Target, a DUF503 domain-containing protein from unclassified Spirochaetota: MKVLVSKLVFIIPYSSSLKDKRNIIRAIKDRVWSKFRASISEVEEQNSIQRAVLGLVYVSNDSKLLESLLSKIIDMLETSFPGLIHDYEYYVETH

Starting binder, a nanobody (VHH) of 123 residues: QVQLVETGGGLVQAGGSLRLSCAASGSTSSISNMGWFRQAPGKEREFVATIMWSIDKTYYADSVKGRFTISRDNGKNMVYLQMHSLKPEDTAIYYCAASDRSLSKRSGRAAYWGQGTQVTVSS

A model of the two together, with the target as the first chain:
């Protein structure tokens, strides 16, 4: 069993309140779930108005499939929410 | 347990080309990402390029995009950095990096580093 574990770092310069950030983060989460069925949640910097760190996980038996899935998620986020991804990191755990 | 050896550094005139190579050896089965970083005198180490091993996904620093190409050898643990249109600002020690996870564009952290190879671009 293999697990994709990823952190996505977002900077949202036009966010002016925690409510603004949470609305944008909800839209991101909903789009990732809708298109890819990947579990995603805000895991760090919950009190920042303009920064968010989202954790993402997915399970498979194929590391190549998991890395391809993450690449597609990143590409979709760059298209749908351009310029918001500041950085990301990932690894694949074997269980 | 992973060793990285860079080759191909040297002196080149501005506008010239150079190809760096990195050979990975040891327990390489866990390596999923390789890349290149560089450090100029008096500056912090900076990201240059990375490749996701299994899908050949590449990413470049803005300062080198369009001029540098990262690639790998099929079935071998070799990574290359092809550099074209070199500028004096590209003068640095170039480090090969490898990891069992993504290489961060902002932190420059990796599980393994090579010893570095000097690239000097004269005007």
């Amino acid at each position: 069993m293999k697990v994709l574990v990823s952190k996505l770092v977002f900077i949202i310069p036009y966010s002016s309140s925690l409510k603004d950030k949470r609305n944008i983060i909800r839209a991101i989460k909903d789009r990732v779930w809708s298109k890819f069925r990947a579990s995603i949640s805000e895991v760090e910097e919950q009190n920042s108005i303009q920064r968010a760190v989202l954790g993402l996980v997915y399970v498979s038996n194929d590391s190549k499939l998991l890395e391809s899935l993450l690449s597609k998620i990143i590409d979709m986020l760059e298209t749908s929410f351009p310029g918001l991804i500041h950085d990301y990191e990932y690894y694949v755990e074997t269980h | 347990q992973v060793q990285l050896v860079e080759t191909g550094g040297g002196l080149v005139q501005a506008g010239g080309s150079l190809r760096l190579s990195c050979a990975a050896s040891g327990s390489t089965s866990s390596i999923s990402n390789m890349g290149w970083f560089r450090q100029a005198p008096g500056k912090e180490r900076e990201f240059v390029a990375t490749i996701m091993w299994s899908i050949d996904k590449t990413y470049y620093a803005d300062s080198v995009k369009g001029r540098f190409t990262i690639s790998r050898d099929n079935g071998k643990n070799m990574v290359y950095l092809q550099m074209h249109s070199l500028k004096p600002e590209d003068t640095a020690i170039y480090y090969c990096a490898a990891s069992d996870r993504s290489l961060s564009k902002r932190s420059g952290r990796a599980a393994y580093w090579g010893q570095g190879t000097q690239v000097t671009v004269s005007s």

The site on the target combines a helical face (E67, L70, S71, I74, D75) with strand residues (K7, V9, E44, V53, H86 through Y91, E93). Every structure and binding effect described here is computed, and none has been measured. Substitutions are always in the nanobody, which is numbered sequentially along its chain. Each mutant is built on the running best and compared with it, beginning with the starting design, which has no reliable predicted pose.

Q: What happens with I55G/D100V, in CDR2 and CDR3?

A: Computed binding goes down. The pair removes a branched hydrophobic side chain and trades an acid for valine. Neither design docks convincingly, so there are no contacts to explain the drop.

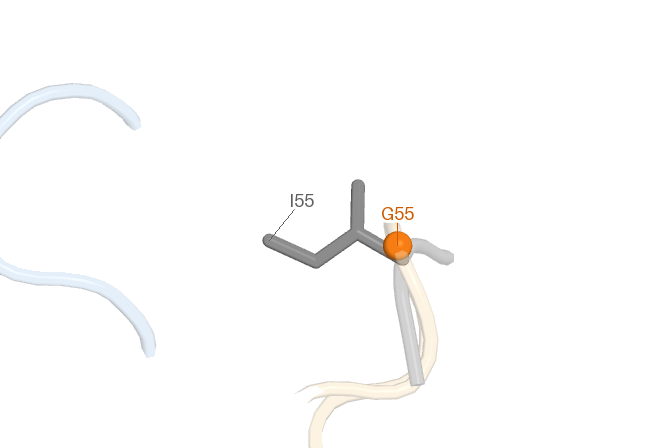
Close-up of I55G, with no target residue near enough to draw; in all close-ups the old side chain is gray, the new one orange and the target's residues blue. Dashes in these pictures mark polar contacts in a single prediction; the text counts only contacts that most of the models share.

Q: How does S102V, in CDR3, fare?

A: It is disfavored by the calculation. Valine replaces a small hydroxyl-bearing side chain with a branched nonpolar one, but the pose is uncertain both before and after, leaving the cause open. The starting design stays.

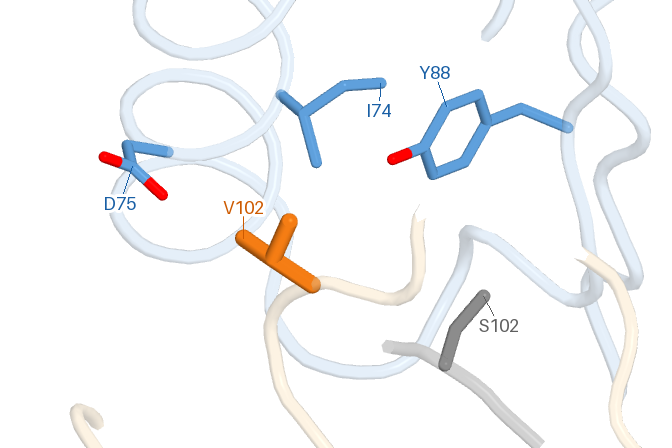
S102V with target I74, D75 and Y88.

Q: What is the effect of S54R, in CDR2?

A: The predicted effect is positive, and a defined pose appears. R54 lies against target S63, K64 and E67 and forms a salt bridge with E67. Arginine offers reach and a positive charge that serine lacks, which plausibly anchors the loop at this acidic spot on the helix. The mutant becomes the running best.

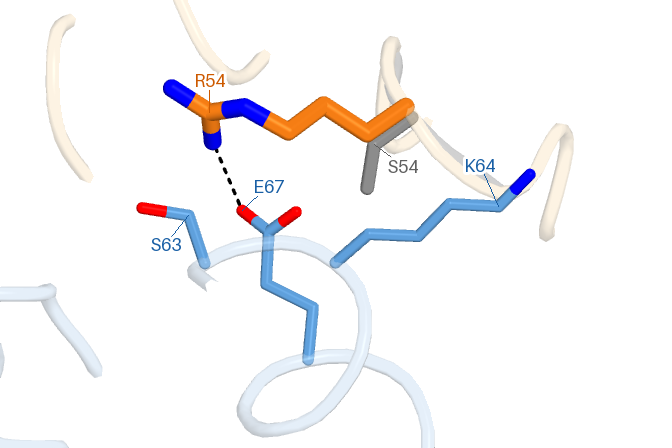
S54R with target S63, K64 and E67.

Q: What about S32G/I55V, in CDR1 and CDR2?

A: The pair is expected to hurt. Binder S32 only grazes target E67 and Y90, while I55 rests on target K64, E67 and S68; the mutant has no dependable pose. Shortening I55 may weaken that packing, and glycine may loosen CDR1, but the two effects cannot be separated.

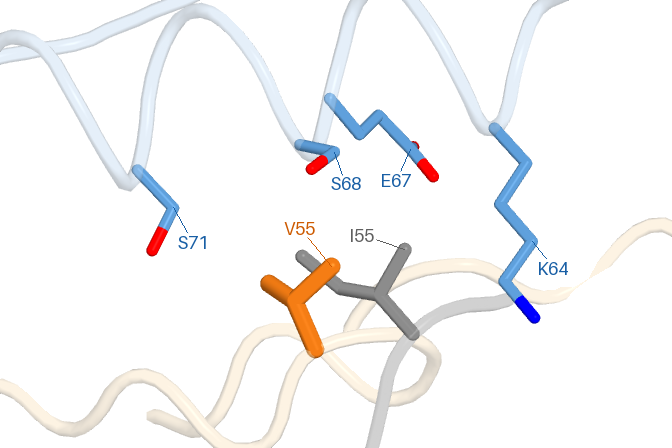
I55V with target K64, E67, S68 and S71.

Q: How do the CDR3 substitutions S104A/R109E turn out?

A: Computed binding goes down sharply, and the pose becomes uncertain. Alanine removes the hydroxyl from S104, which hydrogen-bonds to target D87. Glutamate reverses the charge of R109, which just reaches target E89, and so could bring two acids together. Either change might be responsible.

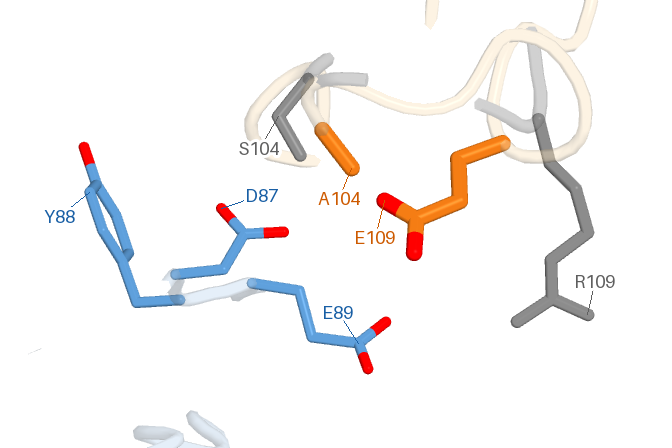
S104A/R109E with target D87, Y88 and E89.

Q: What does N33L/R101I do, in CDR1 and CDR3?

A: It is predicted to be strongly deleterious. In the running best, N33 packs against target Y90 and hydrogen-bonds to it, and R101 lies against target Y91. The mutant no longer docks convincingly. Leucine cannot make a side-chain hydrogen bond and isoleucine lacks arginine's reach, so both are possible causes.

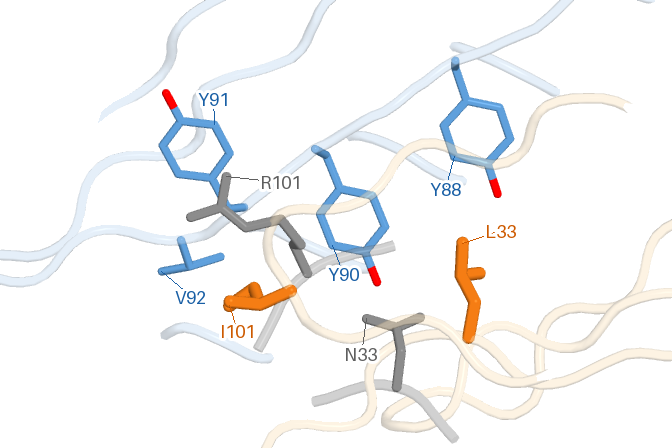
N33L/R101I with target Y88, Y90, Y91 and V92.

Q: And R106H, in CDR3?

A: The calculation strongly disfavors it. R106 packs against target D87 but also sits near the like charge of target R51. Histidine might ease that repulsion, yet the mutant has no reliable pose. A long, positive side chain probably matters more beside this acidic strand than the nearby repulsion does.

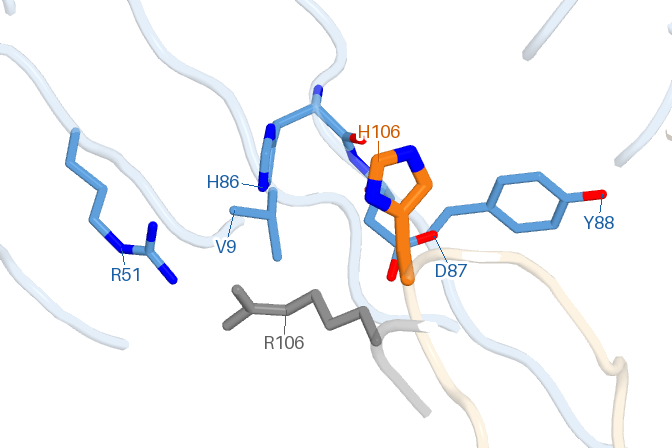
R106H with target V9, R51, H86, D87 and Y88.

Q: What follows from Y59R, in CDR2?

A: Computed binding goes up. Binder Y59 packs against target Y88 and hydrogen-bonds to it. Arginine keeps the packing, hydrogen-bonds to the backbone of Y88 and adds a salt bridge with target D87. The new charge pair is a likely source of the gain in this step. Y59R joins S54R in the running best.

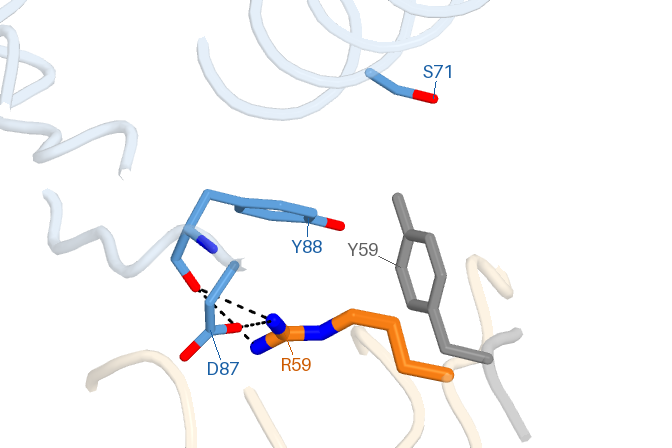
Y59R with target S71, D87 and Y88.

Q: What is predicted for S102D, in CDR3?

A: The effect is large and negative. Binder S102 nestles against target E89 and Y90 and makes two hydrogen bonds to the backbone of Y90, one from its own backbone. With aspartate, no clear pose remains. Extra bulk may disturb this close pairing, and a negative charge beside target E89 could add to the cost.

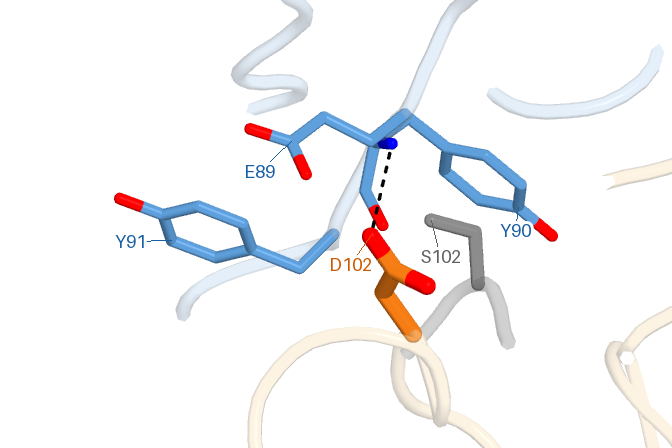
S102D with target E89, Y90 and Y91.

Q: How does M52F/R59Y, both in CDR2, compare?

A: It is expected to hurt considerably, and the pose is lost. The return to tyrosine gives up the salt bridge from R59 to target D87, while a rigid ring replaces the flexible M52 against target E67 and Y90. An earlier design docked with Y59 and differed only in having M52, which suggests that phenylalanine fits poorly.

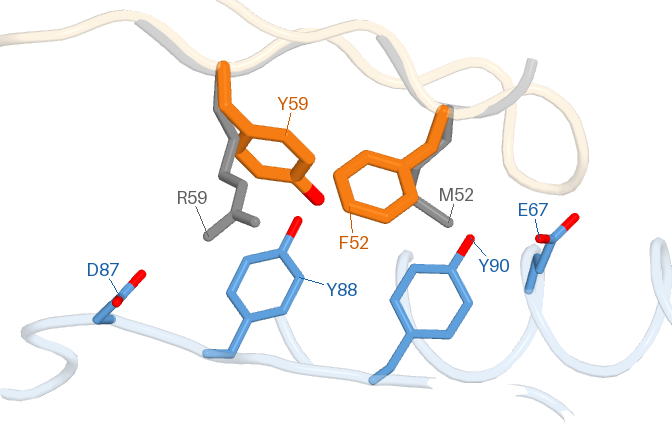
M52F/R59Y with target E67, D87, Y88 and Y90.

Q: What comes of R59I/A111D, in CDR2 and CDR3?

A: The pair is predicted to be beneficial. I59 still packs against target Y88, though the salt bridge to D87 and the backbone hydrogen bond are gone. Position 111 makes no consistent target contact as either alanine or aspartate.

The neighboring contacts shift as well. Binder M52 moves off target E67 and onto Y88, while I55 gains packing with target L70 and a backbone hydrogen bond to target S71. Binder N33 loses its hydrogen bond to target Y90, and R54 leaves target S63. Better hydrophobic seating of CDR2 may outweigh the lost polar contacts, but neither substitution can be credited alone. Both enter the running best.

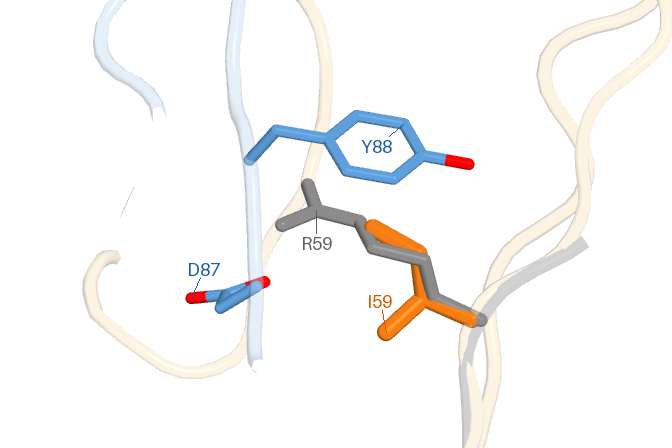
R59I with target D87 and Y88.

Q: What does T58M, in CDR2, bring?

A: Computed binding goes down by a wide margin. T58 only brushes target Y88, and methionine finds no lasting contact. The recent shifts also reverse: binder M52 leaves target Y88, I55 loses target L70 and S71, and the earlier contacts of N33, M52 and R54 return. Threonine may therefore matter mainly for how the loop sits.

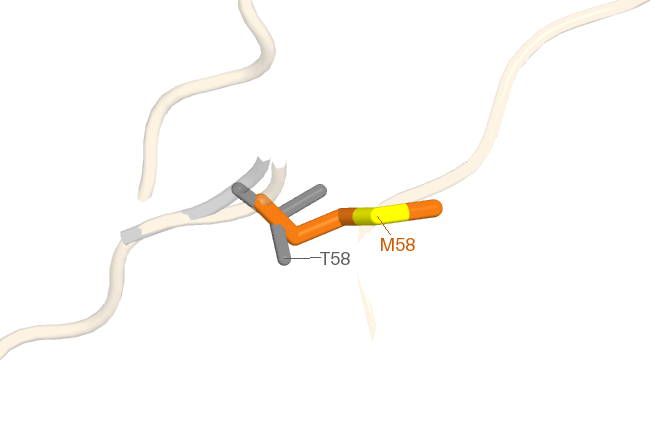
T58M, with no target residue near enough to draw.

Q: How is S104R, in CDR3, judged?

A: It is heavily disfavored by the calculation. S104 now has only glancing contact with target D87, Y88 and E89. Arginine would seem to complement those two acids, but the mutant has no trustworthy pose. The loop may need a small residue here to lie close to the strand.

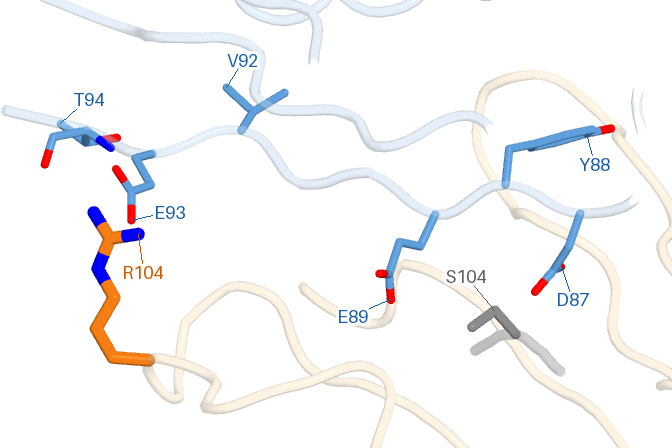
S104R with target D87, Y88, E89, V92, E93 and T94.

Q: What is the result of I59P, in CDR2?

A: It is predicted to be neutral. Proline packs against target Y88 as isoleucine does, suggesting that a compact nonpolar contact is enough in this setting and that the loop tolerates a constrained backbone here. With no clear gain, the running best keeps I59.

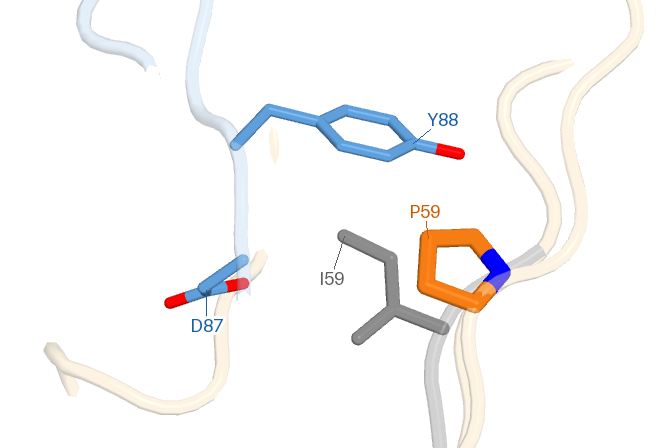
I59P with target D87 and Y88.

Q: What about S102Y, in CDR3?

A: The predicted effect is strongly negative. The mutant has no convincing pose to replace the one in which S102 hydrogen-bonds to the backbone of target Y90. Tyrosine keeps a hydroxyl but carries it at the far end of a large ring. Since this uncharged residue also fares badly, size probably matters here as well as charge.

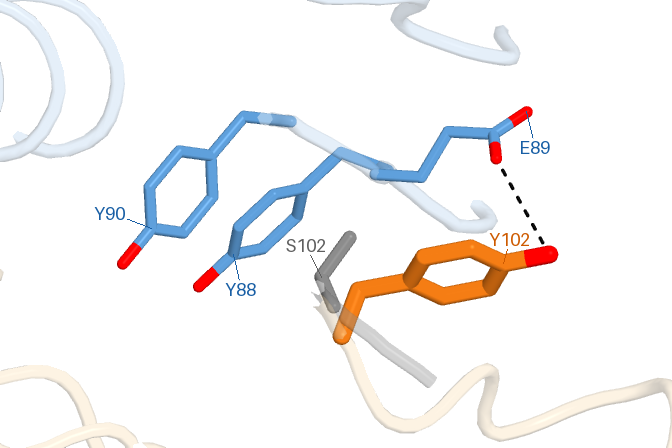
S102Y with target Y88, E89 and Y90.

Q: How does R101G, in CDR3, change things?

A: Computed binding goes down steeply, and the docking becomes unreliable. Glycine removes the side chain that lies against target Y91 and makes the backbone more flexible. Arginine's long chain and flat, charged tip suit an aromatic ring, so losing that contact is a plausible cause. The earlier mutant containing R101I fits this reading too.

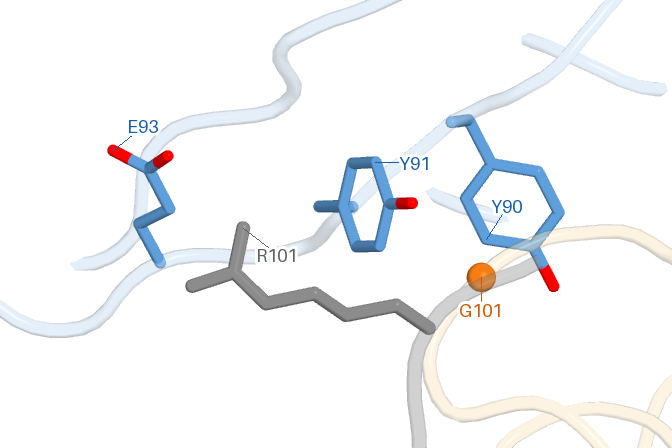
R101G with target Y90, Y91 and E93.

Q: What happens with S104Y, in CDR3?

A: It is predicted to be highly deleterious. Serine's light contact with target D87, Y88 and E89 gives way to an uncertain pose. Tyrosine and arginine differ in charge but are both large, which points to crowding. Smallness may not be sufficient, since alanine also appeared in a disfavored mutant, although alongside R109E.

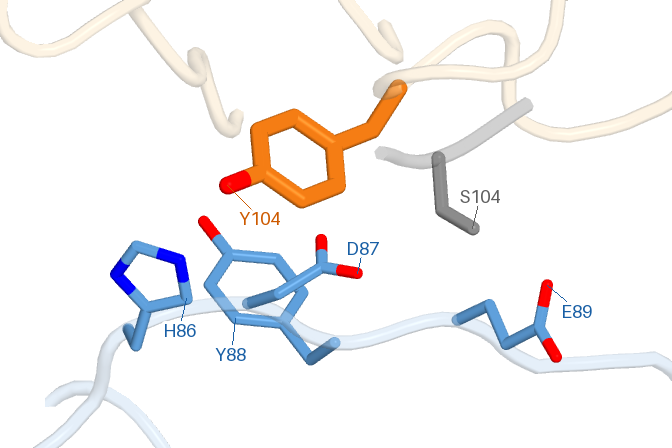
S104Y with target H86, D87, Y88 and E89.

Q: Where does K57T, in CDR2, lead?

A: It is expected to hurt a great deal, and no firm pose is found. Binder K57 packs against target I74 and Y88 and forms a salt bridge with target D75. Lysine suits this junction of helix and strand because it carries a charge at the end of a nonpolar stem. Threonine probably falls short in both reach and charge.

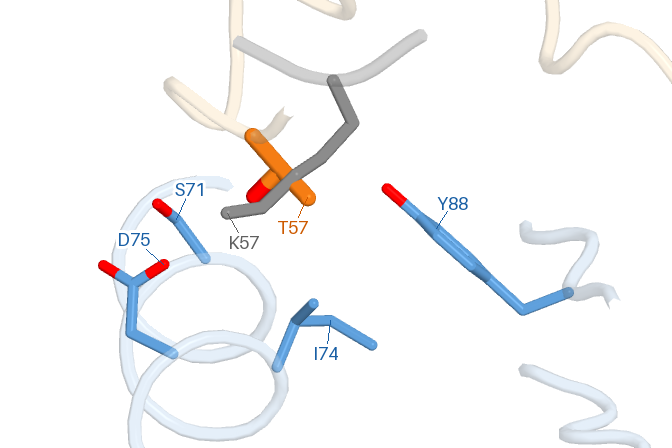
K57T with target S71, I74, D75 and Y88.

Q: What is the outcome of I55T/S102L, in CDR2 and CDR3?

A: The pair is disfavored by the calculation, and the nanobody docks differently. In the running best, I55 packs against target E67, L70 and Y90, with a backbone hydrogen bond to target S71; T55 instead lies against target D75 and E78.

L102 loses serine's hydrogen bonds to the backbone of target Y90. It takes over roughly the former place of I55, packing against target L70, S71, I74, Y88 and Y90 and making a backbone hydrogen bond to S71. This patch appears to attract an aliphatic side chain, but filling it from CDR3 does not seem to repay the lost strand pairing. The separate cost of each substitution is unknown.

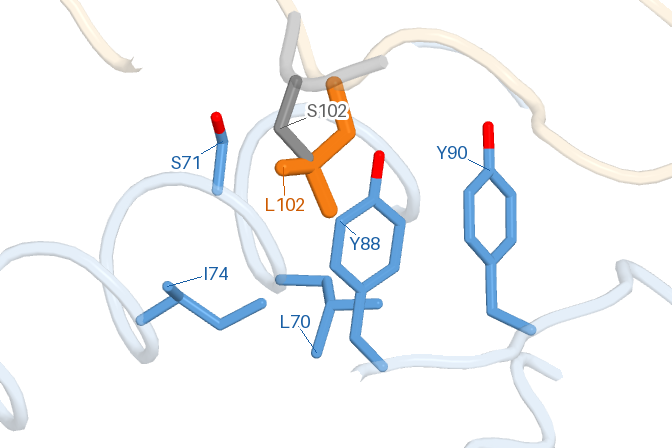
S102L with target L70, S71, I74, Y88 and Y90.

The best design overall carries S54R/Y59I/A111D relative to the start. Its computed binding is far better than that of the starting design, and its predicted interface is moderately confident.

Final sequence: QVQLVETGGGLVQAGGSLRLSCAASGSTSSISNMGWFRQAPGKEREFVATIMWRIDKTIYADSVKGRFTISRDNGKNMVYLQMHSLKPEDTAIYYCAASDRSLSKRSGRADYWGQGTQVTVSS

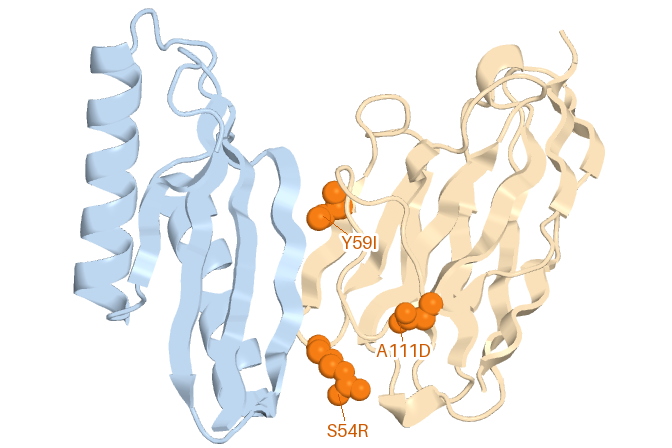
The whole final complex, with the target pale blue, the binder pale orange and the side chains that differ from the start as orange spheres.

The predictions favor a binder that covers the target's helix and neighboring strand together, with nonpolar packing in the middle and positive side chains around it. In CDR2, flexible M52 lies on target Y88 and Y90, and aliphatic I55 reaches target L70 and Y90. Position 59 needs only a compact nonpolar residue against target Y88, with isoleucine and proline about equal. Long, basic side chains suit the helix. K57 pairs with target D75, and R54 packs against target E67, though its initial salt bridge is absent from the final model.

In CDR3, the predictions favor serine at 102 for close hydrogen bonding to the backbone of target Y90, serine at 104, and arginine at 101 against target Y91. Binder K105 packs against target H86 and D87 and hydrogen-bonds to both, though it was never varied. R106 forms salt bridges with target E44 and E89, despite the nearby positive charge of target K7.

The calculations argue against bulk at binder positions 102 and 104, an acid at 102, shorter replacements for K57, R101 or R106, and probably a ring at 52. Trimming I55 is also suspect, although it was only tried alongside other substitutions. Lightly contacting residues deserve care too, since replacing T58 or S104 is predicted to cost a great deal.